# Designing a minibinder against an Actinomycetes redoxin domain-containing protein

Target sequence: MAAGMLALAACGGSDPEPGGAAGADGGTDPPVDLSFTVPTVDGGEFAGTSLAGKPAVLWFWAPWCVTCVAEAPHVSALADDYAGQVTVVGVAGLDDSIENMQQFIDLTDIANFPQLADPDGVVWQRFEITEQSSFVILDEHGVVDQRGLLNPADLPAQLDRLVA

Starting binder sequence: SRAEQLKFSLEREPFRGEEELRRILERVGSRDVIDFLREAAEEMDPDEFEELSGFSKEDFLDFLDRFEEEGGPEVFEDFFARQR

Predicted starting complex, target first:
Amino acid sequence: MAAGMLALAACGGSDPEPGGAAGADGGTDPPVDLSFTVPTVDGGEFAGTSLAGKPAVLWFWAPWCVTCVAEAPHVSALADDYAGQVTVVGVAGLDDSIENMQQFIDLTDIANFPQLADPDGVVWQRFEITEQSSFVILDEHGVVDQRGLLNPADLPAQLDRLVA
Amino acid sequence: SRAEQLKFSLEREPFRGEEELRRILERVGSRDVIDFLREAAEEMDPDEFEELSGFSKEDFLDFLDRFEEEGGPEVFEDFFARQR
């Protein structure tokens, strides 16, 4: 019995949870595996583990997305308003050109918070996002609180609940 | 440029019917979207705009002006009824 226990470590091909001992409790959403590193559009690196410890907002955008252009100033303001309380990041995808991503950032003036370059969709898939103009809200443990085509105007009320 | 950005956007995410344009214009910051669309469309060649968007440039700009002034679903219904 003790020698055969490694068969129960498989979570159906799911990512391992950072921090080790996730109790399987029957919740609908386990913590997201934050043990990833991806480049930022400006040429740096972003560690997924920096999304833990505080609530986080991930904003998924595409360089060709008209709605994302309109969302950008609101997400930028959110990053400023919740600085120190909520981690806000943008995740560029659905395009394989870093140049196009940089042009979007320049057009919308969103260099004030991290923009992840995800041309291969690895981060998008990790958070189960398939459509641009989507948001993921994580609690401080990396558990998804909300996901989808959220309205940026509604985010402050939801973030206030999580930081309370 | 704004025209180049709109051309790039329309090649990937065309205005495919009333529902899609409604989603774009009803998101938070709709005034910012209207300003972007107006400025970009004004700079764009009329024939190219119509080919990529499916609307005449003149009709689309008039629609944006009306939507900004009045808002609401009647503006959409009136615009799309005229496209047919």

All structures and binding effects described here are computed predictions, and none is an experimental finding.

## The target's Trp64 region and Ser133 edge

Introducing F8V into the binder sharply decreases its predicted affinity relative to the template, meaning the best design so far, here the starting sequence. Binder Phe8, in helix 1, rests against target Pro63, Trp64 and Asn100. With valine, no reliable binding pose emerges, suggesting that a small branched side chain cannot replace the ring.

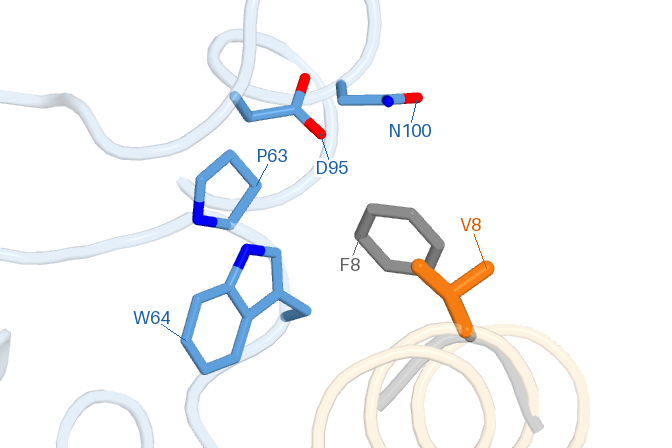
F8V overlaid on the template's pose near target Pro63, Trp64 and Asn100, with the old side chain gray, the new one orange and target residues blue. Each close-up shows one of several predicted models, with close polar atoms joined by dashes; only those that persist from model to model count as bonds in the text.

Introduce R27E and what you get is essentially no shift in predicted binding, so the template stays. Binder loop residue Arg27 touches target Thr67, forms a salt bridge with Glu71 and hydrogen-bonds to the Ser133 and Leu150 backbones. Glutamate only grazes target Asn151, but binder Arg23 takes over the salt bridge, which may compensate.

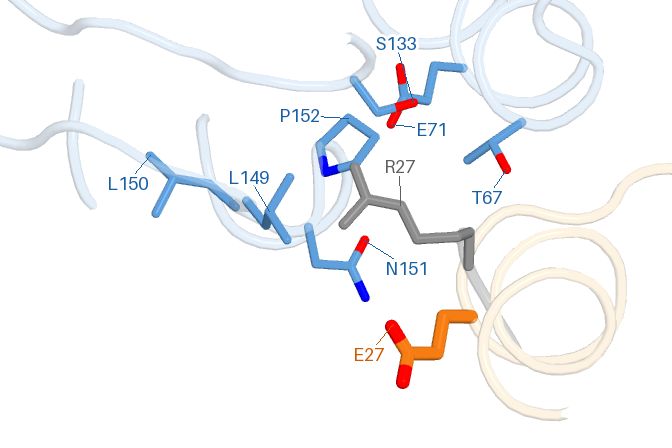
R27E beside target Thr67, Glu71, Ser133, Leu150 and Asn151.

## Around target Pro63, Val66 and Ala70

The S9Y, I24S, V33L variant is predicted to bind about as well as the template and is not kept. In a shifted pose, binder Tyr9 spreads over target Trp64, Val66, Val69 and Leu107, while binder Phe8 leaves target Pro63 and Trp64. Binder position 24, in helix 2, gives up target Val66, and position 33, in helix 3, moves onto it from target Ala70. Gains and losses may cancel.

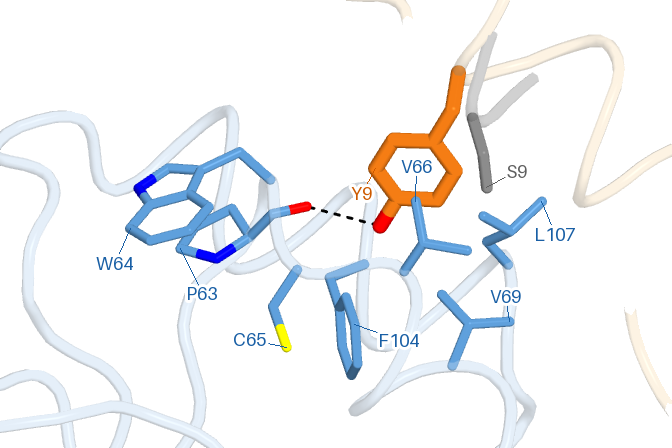
S9Y near target Pro63, Trp64, Val66, Val69 and Leu107, with the old binder overlaid on the new pose.

The binder with L37W falls far short of the template in predicted binding. Its Leu37, in helix 3, originally sits against target Val66, whereas the tryptophan candidate cannot be placed with confidence. The indole is probably too bulky here.

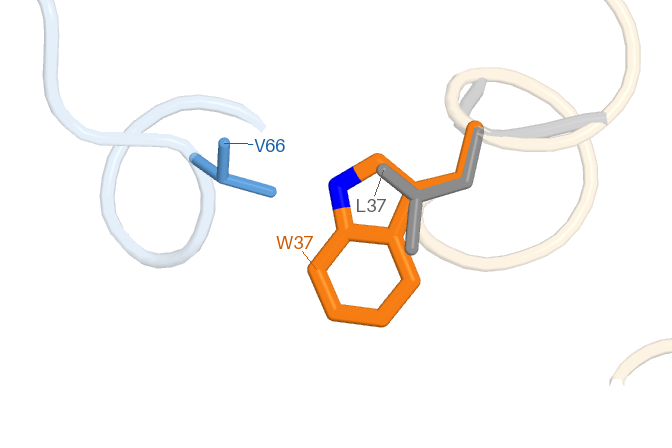
L37W overlaid on the template's pose beside target Val66.

Introducing F8R lowers the binder's expected affinity. Its pose becomes uncertain once Phe8 no longer covers target Pro63, Trp64 and Asn100. A flexible, charged side chain seems a poor match for this largely nonpolar patch.

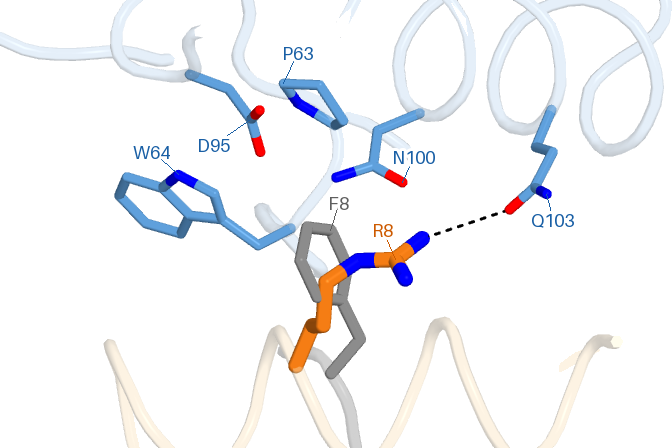
F8R near target Pro63, Trp64, Asp95 and Asn100.

Introduce D32E and modelled binding stays about level, leaving the template unchanged. Binder Asp32, in helix 3, only brushes target Ala70 and His74, while the longer glutamate reaches target Pro73. Binder Phe36 and Leu37 both lose target Val66, perhaps offsetting that contact.

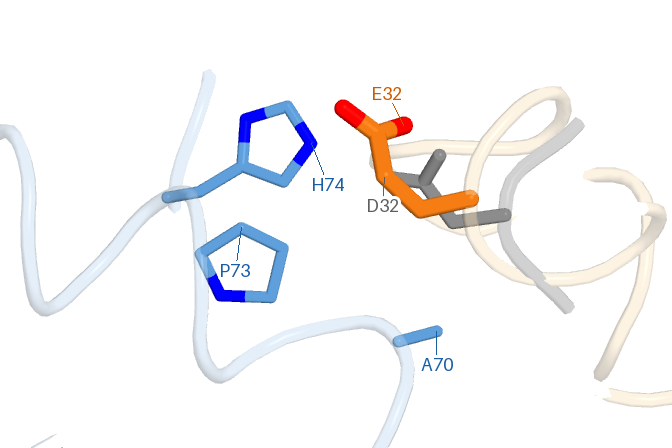
D32E beside target Ala70, Pro73 and His74.

## The target's Leu149–Asn151 loop and Phe104 helix

The V28P variant is predicted to bind the target better and becomes the template. Binder loop residue Val28 contacts target His74, Asn151 and Pro152, whereas proline lies along Leu149, Leu150 and Asn151. The pose shifts, and binder Phe8 trades target Trp64 for Gln103 and Phe104. Proline restricts the backbone, which may hold the loop in a shape suited to this arrangement.

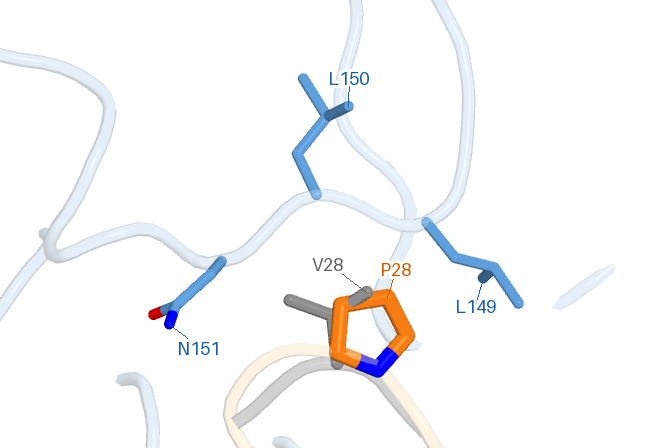
V28P at target Leu149, Leu150 and Asn151, with the old binder overlaid on the new pose.

The binder with P28Y is predicted to underperform this template by a wide margin. Tyrosine touches target Thr67 and Asn151 but abandons Leu149 and Leu150, and binder Arg27 loses a hydrogen bond to target Ser133. A large ring apparently cannot reproduce proline's compact fit.

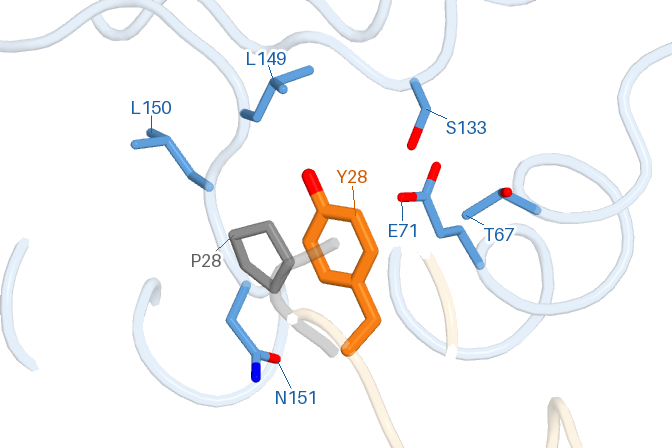
P28Y among target Thr67, Ser133, Leu149, Leu150 and Asn151.

Introducing F8Y greatly decreases computed affinity. Binder Phe8 now nestles among target Pro63, Asn100, Gln103, Phe104 and Leu107, but tyrosine only skims Pro63, Asn100 and Gln103. Binder Arg12 also loses its hydrogen bond to target Asn100. The site may lack the room or the polar partner that a buried hydroxyl needs.

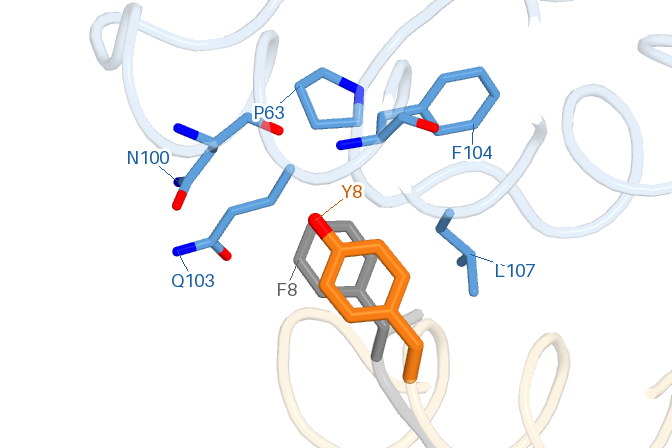
F8Y among target Pro63, Asn100, Gln103, Phe104 and Leu107.

## The target's Trp64–His74 stretch and Glu131

Introduce S9V with G29S and what you get is an improvement in predicted binding, so both enter the template. Binder Ser9, in helix 1, makes only glancing contacts, while valine presses on the nonpolar target residues Trp64 and Val66. In the binder loop, Ser29 adds a hydrogen bond to target Glu71, and the backbone of binder Pro28 gains one to target Asn151. Either mutation, or both, could be responsible.

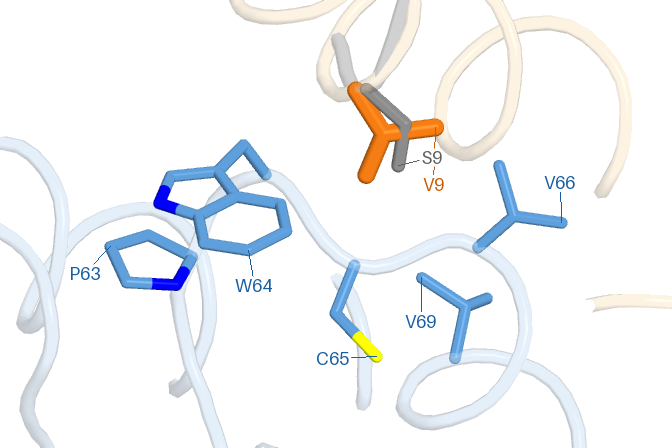
S9V beside target Trp64, Cys65 and Val66.

The R23K variant is expected to bind about as well and is not adopted. Binder Arg23, in helix 2, forms a salt bridge with target Glu131, whereas lysine finds no lasting partner. That ion pair seems to contribute little.

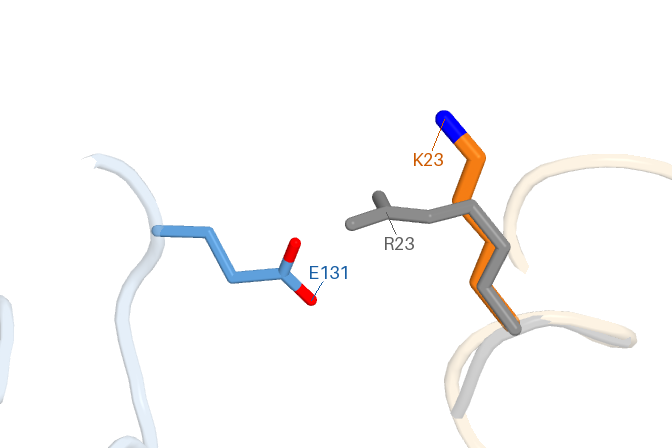
R23K near target Glu131.

The binder with V9S and F36L underperforms the template in the predictions. Its Ser9 keeps target Val66 but loses Trp64, and its Leu36, in helix 3, keeps target Val69 and Ala70 but loses Val66. Both mutations reduce nonpolar contact, and their effects cannot be separated.

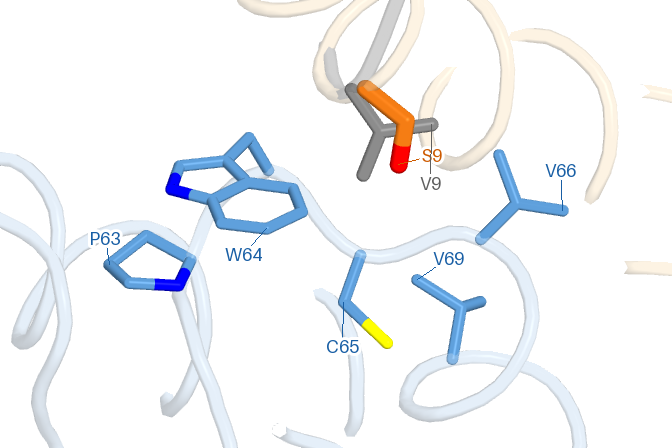
V9S beside target Trp64, Val66 and Val69.

Introducing S1G, E13H and F15I greatly increases predicted affinity, and all three join the template. Binder position 1 has no stable target contact either way, loop residue 13 stays against target Trp64, and loop residue 15 loses a faint touch on target Val66. Elsewhere, binder Glu4 replaces Gln5 in packing against target Leu107, binder Val9 adds target Cys65, and binder Arg12 leaves target Trp64. These modest changes do not explain so large a gain.

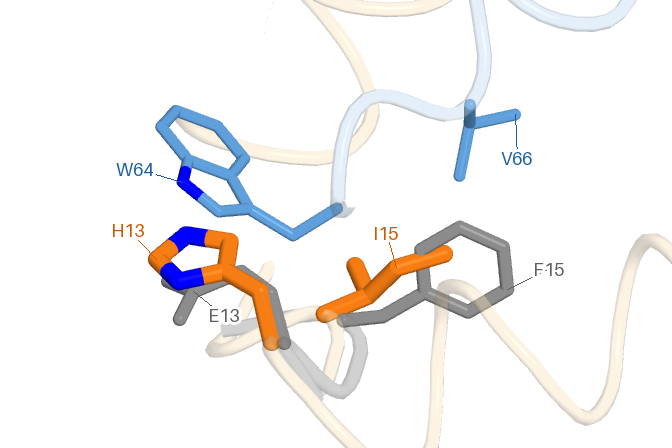
E13H and F15I near target Trp64 and Val66.

Introduce D32G with V33I and the result is a decline in modelled binding. Binder Asp32 hydrogen-bonds to target His74 in the template, and glycine loses that bond. Binder Ile33 covers target Thr67 and Ala70 as valine does, but binder Ile24 and Leu37 slip off target Val66. The lost contacts, or glycine's tendency to loosen helices, could account for the decline.

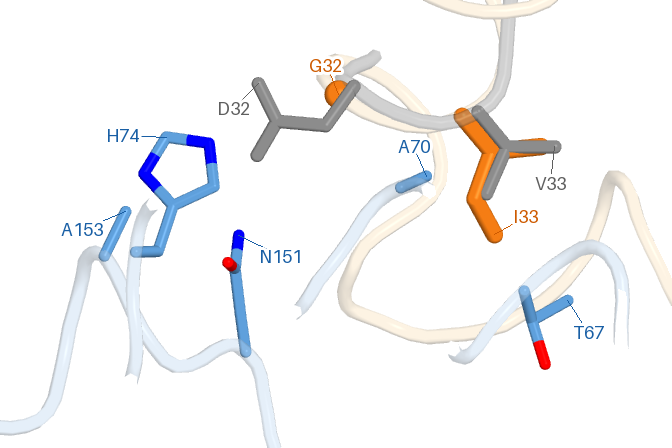
D32G and V33I beside target Thr67, Ala70 and His74.

## The target's Glu131–Ser133 edge and neighboring loop

The P28R variant is predicted to bind the target worse. Arginine retains target Leu150 and Asn151 and hydrogen-bonds to the Leu149 backbone, but binder Ser29 loses target Glu71 and binder Ile24 loses target Val66. Proline's shaping of the loop may be worth more than the added bond.

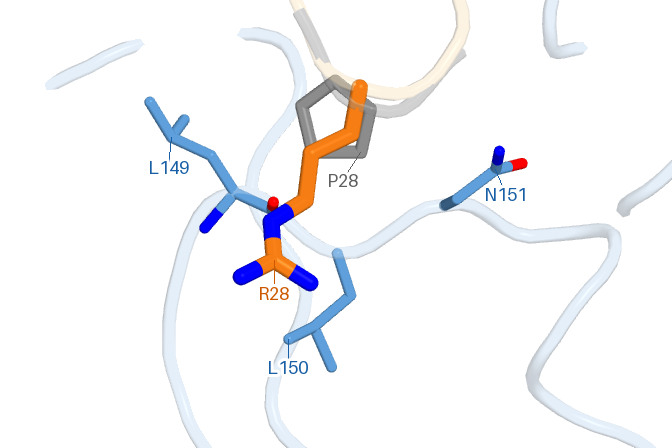
P28R at target Leu149, Leu150 and Asn151.

The binder with R12P, I24Y and R27N trails far behind the template in computed binding. Its Arg12, in helix 1, originally hydrogen-bonds to target Asn100 and Gln103. Proline loses those bonds and may distort the helix. Binder Asn27 merely brushes target Thr67, forfeiting arginine's salt bridge to Glu131 and hydrogen bonds to Gln132 and Ser133, while binder Tyr24 still meets target Val66. Losing the arginines is a plausible cause, though no mutation is isolated.

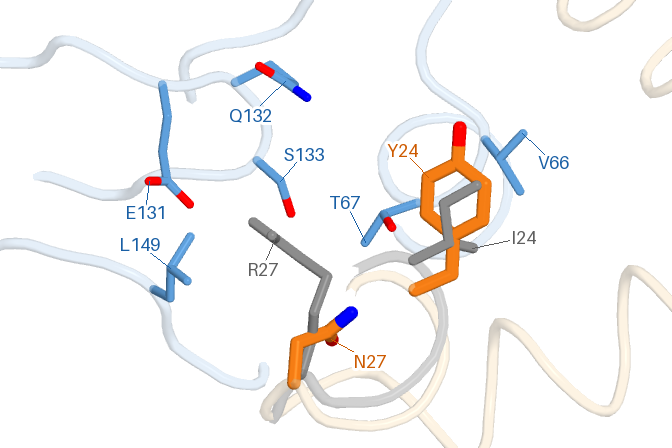
R27N and I24Y near target Val66, Thr67, Glu131 and Ser133.

## The nonpolar surface at target Val66

Introducing V9N decreases the binder's predicted affinity. Asparagine stays against target Trp64 and Val66 and hydrogen-bonds to the Pro63 backbone, but loses valine's contact with Cys65. The new bond probably does not repay the cost of burying a polar amide.

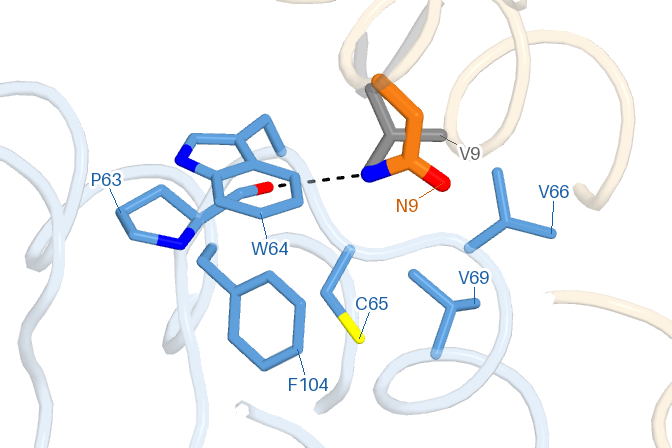
V9N among target Pro63, Trp64, Cys65 and Val66.

Introduce F36I and what you get is a steep decline in predicted binding. Binder Phe36 spans target Val66, Val69 and Ala70, but isoleucine, like leucine earlier, misses Val66. Binder Ile24 also loses that residue, and binder Arg12 loses its bond to target Gln103. The ring's reach appears to help seat the wider interface.

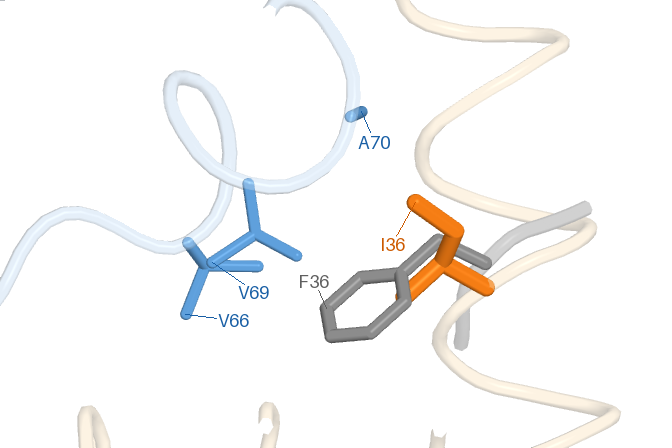
F36I beside target Val66, Val69 and Ala70.

## The whole interface

The best design carries S1G, S9V, E13H, F15I, V28P and G29S. It is predicted to bind far better than the starting binder, with a confidently modelled interface.

Final binder sequence: GRAEQLKFVLERHPIRGEEELRRILERPSSRDVIDFLREAAEEMDPDEFEELSGFSKEDFLDFLDRFEEEGGPEVFEDFFARQR

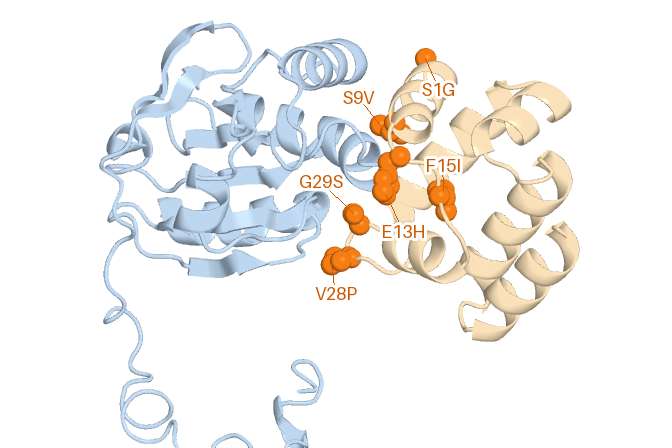
The final complex, with the target pale blue, the binder pale orange and side chains that differ from the start as orange spheres.

The predictions favor a binder that covers the target's Pro63–Ala70 stretch with closely fitted nonpolar side chains. That means phenylalanine at binder positions 8 and 36, with Phe8 also reaching the target's Phe104 helix, a small nonpolar residue such as valine at 9, and leucine at 37. Binder Ile24 and Val33 complete this surface.

In the binder loop, the predictions favor proline at 28 against target Leu149–Asn151. Polar contacts surround the core: binder Arg12 with target Asn100 and Gln103, binder Arg27 with target Glu131–Ser133, binder Ser29 with target Glu71, and binder Asp32 with target His74. Their individual worth is less certain, and positions 27 and 32 each tolerate glutamate in the starting design. Binder Gly1, His13 and Ile15 are supported only as a set.

The predictions disfavor valine, arginine or even tyrosine at binder position 8, asparagine at 9, tyrosine or arginine at 28, isoleucine at 36 and tryptophan at 37. They also weigh against the combinations that strip the polar side chains from 12 and 27, or from 32. At both 9 and 28, a compact nonpolar fit is predicted to serve better than an extra hydrogen bond.